# Swapping side chains on a minibinder for a glycerol-3-phosphate dehydrogenase domain

The target is a glycerol-3-phosphate dehydrogenase NAD-dependent N-terminal domain-containing protein from Bilateria.

Target sequence: MSFKTKTPLKVAIIGSGNWGSAIAKIVGVNAAKYEEFDYTVKFWVLDETIDGRKLTEIINTQHENVKYLPGHKLSVNVVAVPDLVETAKDADILIFVLPHQFIRRTVDTLAGKIKPSAFAISLIKVG

Starting binder sequence: GAVRATAIARVPEGVDAEEVAEISLRILKWLMKELFPESTEEQRRRKVRRIEAALREFLERLKAVAEASRGLPPDDVPWVPGEIKLPMAQ

The two are predicted to dock like this:
Amino acid sequence: MSFKTKTPLKVAIIGSGNWGSAIAKIVGVNAAKYEEFDYTVKFWVLDETIDGRKLTEIINTQHENVKYLPGHKLSVNVVAVPDLVETAKDADILIFVLPHQFIRRTVDTLAGKIKPSAFAISLIKVG
Amino acid sequence: GAVRATAIARVPEGVDAEEVAEISLRILKWLMKELFPESTEEQRRRKVRRIEAALREFLERLKAVAEASRGLPPDDVPWVPGEIKLPMAQ
């Protein structure tokens, strides 16, 4: 058995569409199960307004991405954050679930602002 | 459809390449379990073996680049991609 960390690993999910929300649901449940992972999973969600309410507020109080994954509950440890850098800066693991055309701009914004020890997984759904 | 995963890491001084690969594998296993629930046990084991082989290759590349990058500031250590194909949902 390998004991890998002294501090639980922080996971951040970069991308909040249907695919990103599905990934956040899976990651949220699993990060809460295992001591190796920090309980809180940060989820970067664009700052949209739905009927006068911020989508991030809806997610953080109702635990549902009512726009991109309606009808599915997110675990309470998935925390929607509107600021990209704030979502990513403390992460040990970044999961990118963005369409390919947005990745470069996102990476440029994050350059020099994430932990040097962080690594990333990019998940592209292909048809 | 299918999912294409690319693990991307750098391994500056103080980062354990084997840990990176192992954690990547754990996350990909979580995803595989939930994304392909109708797979038989044999199908699941084959998918896991393919992911493990891809991550082993990724790990070897990480080690090679880490060796070549000794002495660089952490932000100057190059990112190393490794493609990990998750089998098609049937």

All structures and binding effects here are computed rather than measured, and they may be mistaken.

## The second strand

What does K85T, a swap from lysine to threonine in the binder's second strand, do to the design? The variant is predicted to bind better, and it becomes the parent sequence. Neither K85 nor T85 stays in contact with the target, so the contacts do not explain the gain. Threonine generally suits strands and may help the binder hold its own fold.

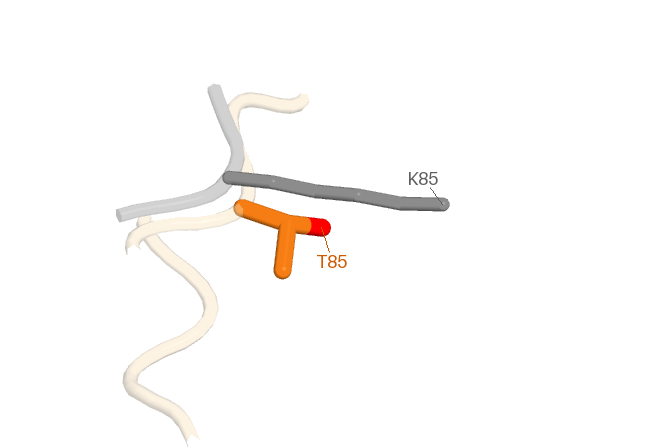
The K85T swap, with no target residue near enough to draw; close-ups show the old side chain in gray, the new one in orange and target residues in blue. Throughout, dashed lines are the polar contacts of just the one model drawn; only those that persist from model to model count as bonds in the text.

## The first helix and the first strand

How does R26L fare, replacing a charged side chain in the binder's first helix with a hydrophobic one? It comes out about level in the prediction, and the parent sequence keeps R26. The arginine forms a salt bridge with E36 in a target loop, whereas leucine rests against target M1 and F37. The new nonpolar packing may roughly repay the lost charge pair.

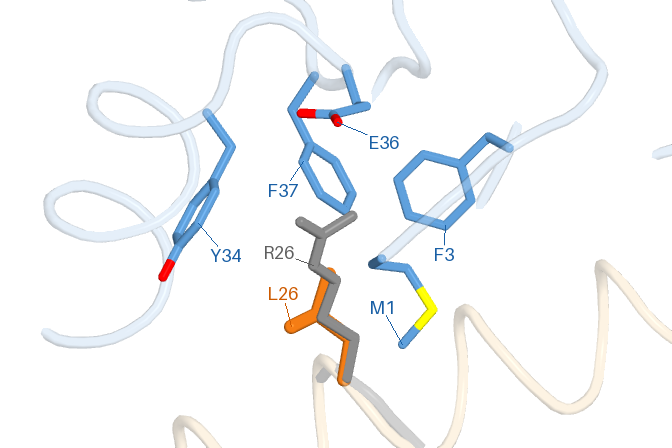
R26L beside target M1, F3, Y34, E36 and F37.

What happens when A7F/V20I enlarges side chains in the binder's first strand and first helix together? The variant comes out ahead in the prediction, and both swaps join K85T in the parent sequence. Binder A7 only grazes target A120 and I121, while F7 packs against I121. At binder position 20, isoleucine meets target F119 just as valine does. Fuller coverage of this hydrophobic target strand is a plausible reason, but neither swap can be credited alone.

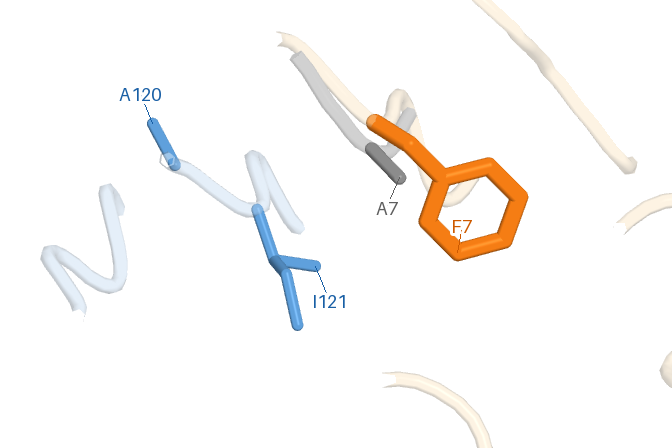
A7F with target A120 and I121.

Does A2G, which removes a methyl group at the start of the binder's first strand, make a difference? Predicted binding is about the same, and A2 stays. Alanine and glycine both form a backbone hydrogen bond with the backbone of target V126. That bond needs no side chain, which may be why the swap is tolerated.

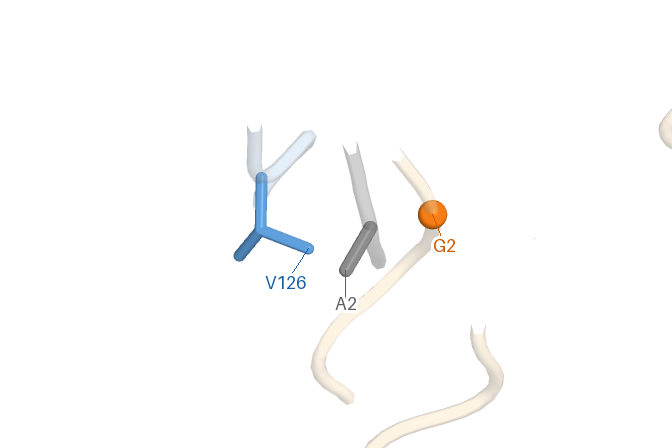
A2G next to target V126.

And what of W30V, a swap from a broad aromatic ring to a short branched side chain in the first helix? This variant is predicted to bind worse and is set aside. Binder W30 spans target V27, N30, Y34 and F37, where a helix runs into a loop. Of these, valine reaches only N30. Both side chains are hydrophobic, so the likely shortfall is in size and shape.

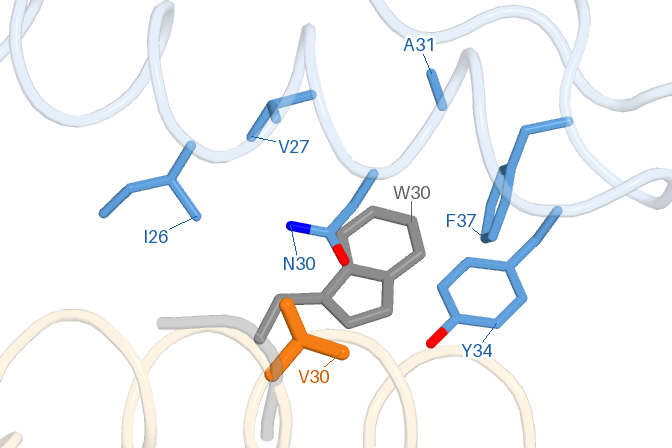
W30V among target I26, V27, N30, A31, Y34 and F37.

## The loop after the first strand

How does the design respond to R10Y, just beyond the binder's first strand? It comes out far behind in the prediction, so R10 remains. Binder R10 lies against P116 in a target loop and hydrogen bonds to its backbone. Tyrosine loses that bond and merely brushes target P116 and A118. A flexible arginine, with hydrogen bond donors at its tip, seems able to reach this backbone in a way that the rigid ring cannot.

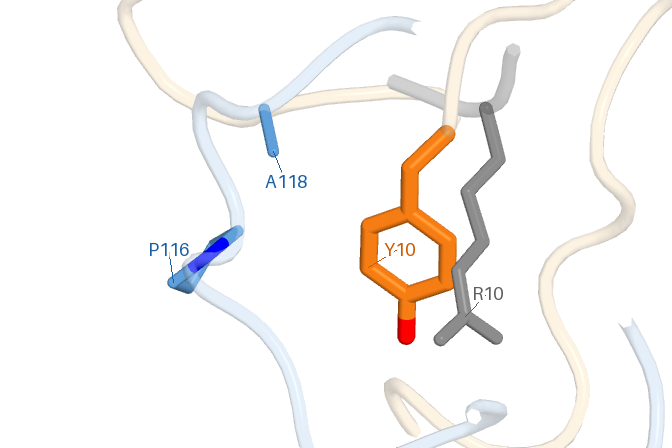
R10Y near target P116 and A118, with the old binder laid onto the new pose.

## Around target F37 and F119

What follows from A9F/R26V, which puts a ring at the end of the first strand and a valine in the first helix? The variant is predicted to bind far worse, and neither swap is kept. Binder A9 hardly reaches target F119, while F9 packs against it. Binder V26 gives up the salt bridge to target E36 for contact with M1 and F37, and binder I23 loses its contact with F37.

Because R26L makes a similar trade at no evident cost, suspicion falls on crowding by F9. Valine is also less suited to helices than leucine, however, and this pair cannot separate the two effects.

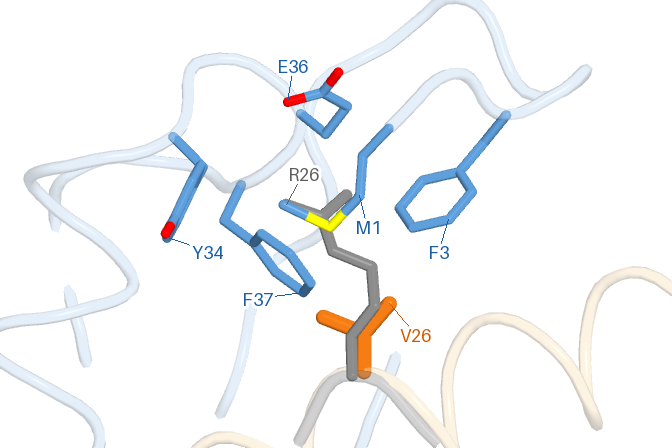
R26V, from the A9F/R26V variant, with target M1, F3, Y34, E36 and F37.

Where does R26I land when it is the only swap? It is roughly even with the parent sequence in the prediction and is not carried forward. Isoleucine lies against target F3 and F37 in place of the salt bridge to E36. Like valine, it branches close to the backbone, so such branching appears acceptable at binder position 26.

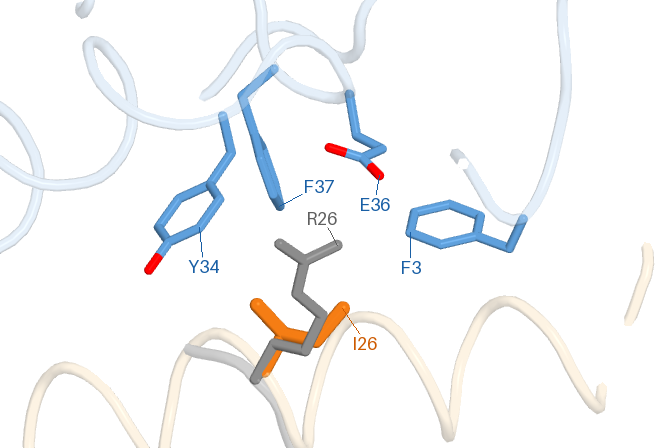
R26I alongside target F3, Y34, E36 and F37.

What about I20V/L86F, which shortens a side chain in the first helix and enlarges one in the second strand? This variant comes out far behind in the prediction, and the parent sequence stands. Binder V20 still meets target F119, and neither L86 nor F86 has a lasting contact with the target. The contacts leave the drop unexplained. Thinner packing on F119 or a disturbance of the binder's fold by the new ring could each contribute.

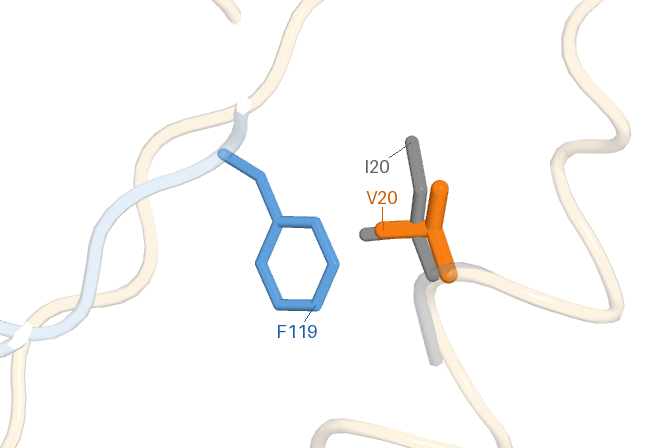
I20V against target F119.

## Along the paired strands

What is the effect of A5I, in the middle of the binder's first strand? The variant is predicted to bind better and becomes the new parent sequence. Binder A5 only skims target S122 and L123, whereas I5 packs against L123. Other contacts appear too: binder I8 with target A120, binder I27 with target I93, and binder L28 with target I121. Isoleucine is hydrophobic and favors strands, so it may fill spare room while steadying the pairing between the chains.

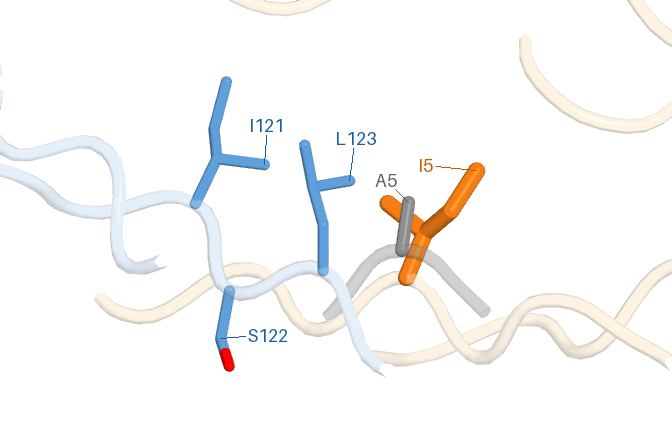
A5I with target I121, S122 and L123.

How does a similar enlargement, A9L, play out further along that strand? It comes out behind in the prediction, and A9 is retained. Leucine gains packing against target F119, but neighboring binder R10 loses its hydrogen bond to the backbone of target P116. Binder I8 and I23 also lose their packing on target A120 and I93, respectively. Bulk at position 9 may push its neighbors out of place, a reading that also fits the variant containing A9F.

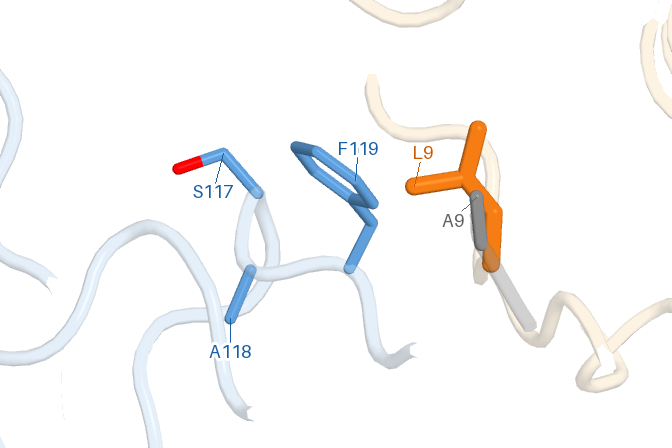
A9L beside target S117, A118 and F119.

Does it matter if T6H puts a histidine into the same strand? The prediction is essentially unchanged, and the parent sequence keeps T6. Both residues pair with target S122 through a hydrogen bond between backbones, and histidine also leans on that serine. As at binder position 2, the backbone seems to supply what counts.

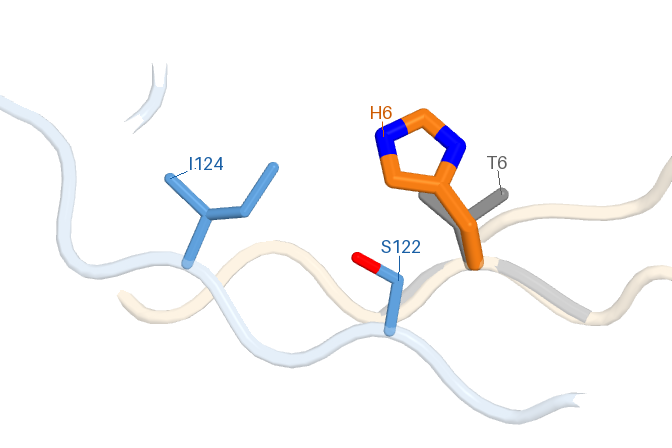
T6H near target S122 and I124.

## The hydrophobic face of the first helix

What does I27R do, bringing a long, charged side chain to this face of the binder? The variant is predicted to bind far worse and is dropped. Binder I27 sits on target I93 and I121, both in strands. Arginine touches target V11, F37, I93 and I95, while binder I23 loses contact with target I93 and F119. All of the arginine's partners are hydrophobic, so the probable cost is burying a charge with nothing to balance it.

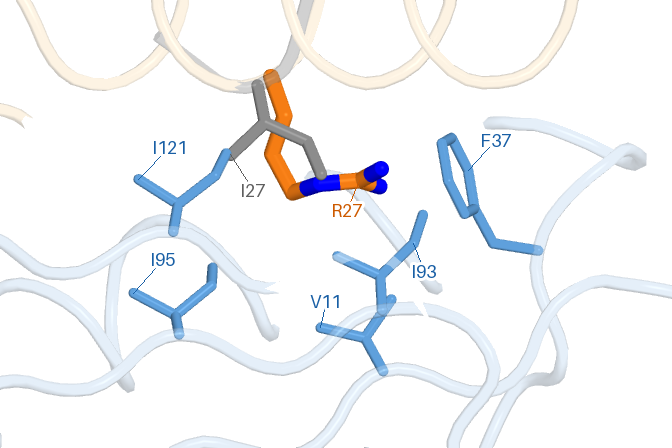
I27R among target V11, F37, I93, I95 and I121.

How does I20V/W30L compare, with both helix positions smaller but still hydrophobic? It comes out behind in the prediction, and neither swap is adopted. Binder V20 keeps its contact with target F119. Binder L30 touches target N30 but lets go of V27, Y34 and F37. The resemblance to W30V suggests that losing the ring matters, though I20V may share the responsibility.

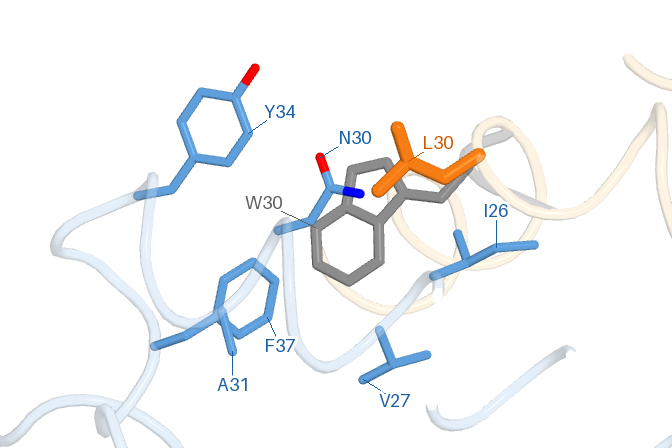
W30L with target I26, V27, N30, A31, Y34 and F37.

What if I27L changes the shape of a helix side chain while keeping its size? The variant is predicted to bind about as well as the parent sequence, which retains I27. Leucine preserves the contacts with target I93 and I121 and also reaches F37. Set beside I27R, this suggests that nonpolar character matters more here than exact branching.

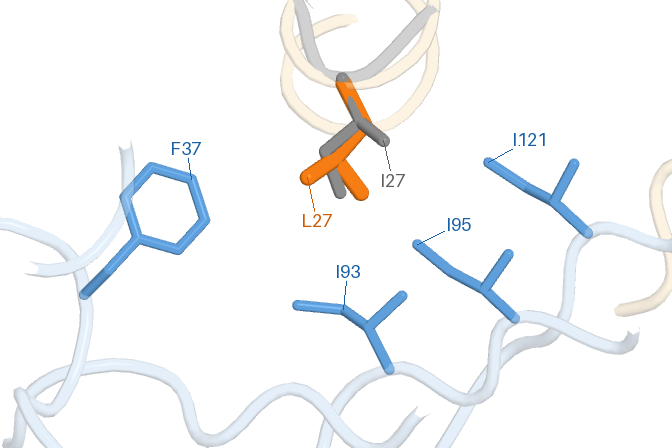
I27L against target F37, I93, I95 and I121.

## The edges of the interface

What comes of A2Y/R26V, pairing a ring at the start of the first strand with valine in the first helix? The prediction puts it about level, and the parent sequence is unchanged. Binder Y2 keeps the backbone hydrogen bond with target V126, and binder V26 again exchanges the E36 salt bridge for packing on target M1 and F37. Valine's tolerance here points further toward A9F as the trouble in A9F/R26V, although the two variants have different parent sequences.

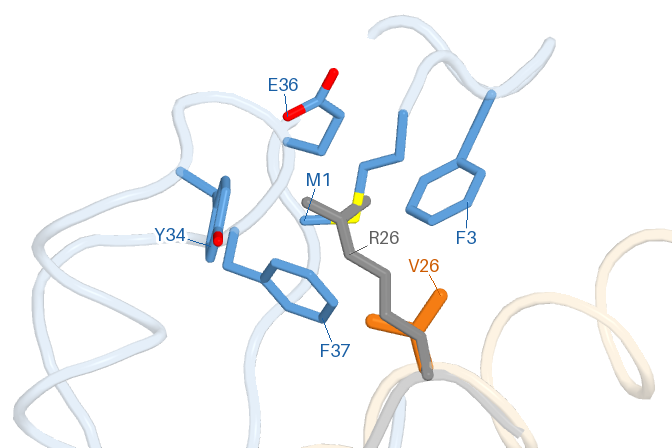
R26V, from the A2Y/R26V variant, with target M1, F3, Y34, E36 and F37.

## The whole interface

The best design in the series carries A5I/A7F/V20I/K85T. It is predicted to bind far better than the starting sequence, and its interface is modelled with confidence.

Final binder sequence: GAVRITFIARVPEGVDAEEIAEISLRILKWLMKELFPESTEEQRRRKVRRIEAALREFLERLKAVAEASRGLPPDDVPWVPGEITLPMAQ

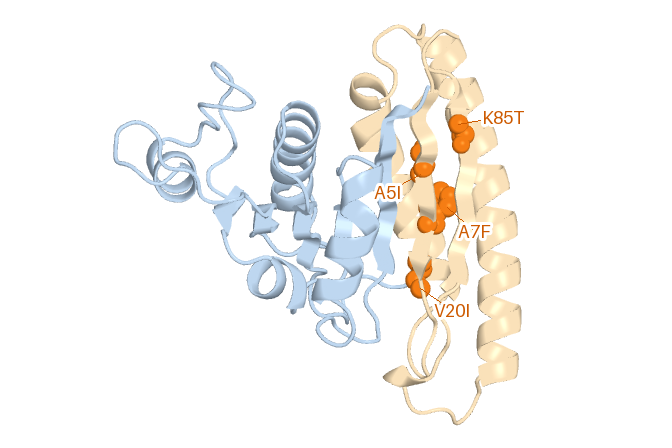
The final complex, with the target in pale blue, the binder in pale orange and the side chains that differ from the start as orange spheres.

The predictions favor a binder strand whose positions 2, 4, 6 and 8 pair with the backbone of target V126, I124, S122 and A120, with some freedom of side chain at 2 and 6. Along that stretch they favor a hydrophobic I5 against target L123, a small A9, and R10 reaching the backbone of target P116. Binder F7 and I20, facing target I121 and F119, are supported as a pair, and T85 helps without a steady target contact.

On the binder's helix, the predictions favor isoleucine or leucine at 27 and the broad W30 ring across target V27, N30, Y34 and F37. Position 26 accepts either a salt bridge or nonpolar packing. The binder swaps to avoid, as modelled, are added bulk at 9, tyrosine at 10, a charged arginine at 27, smaller aliphatic side chains at 30, and the I20V/L86F combination.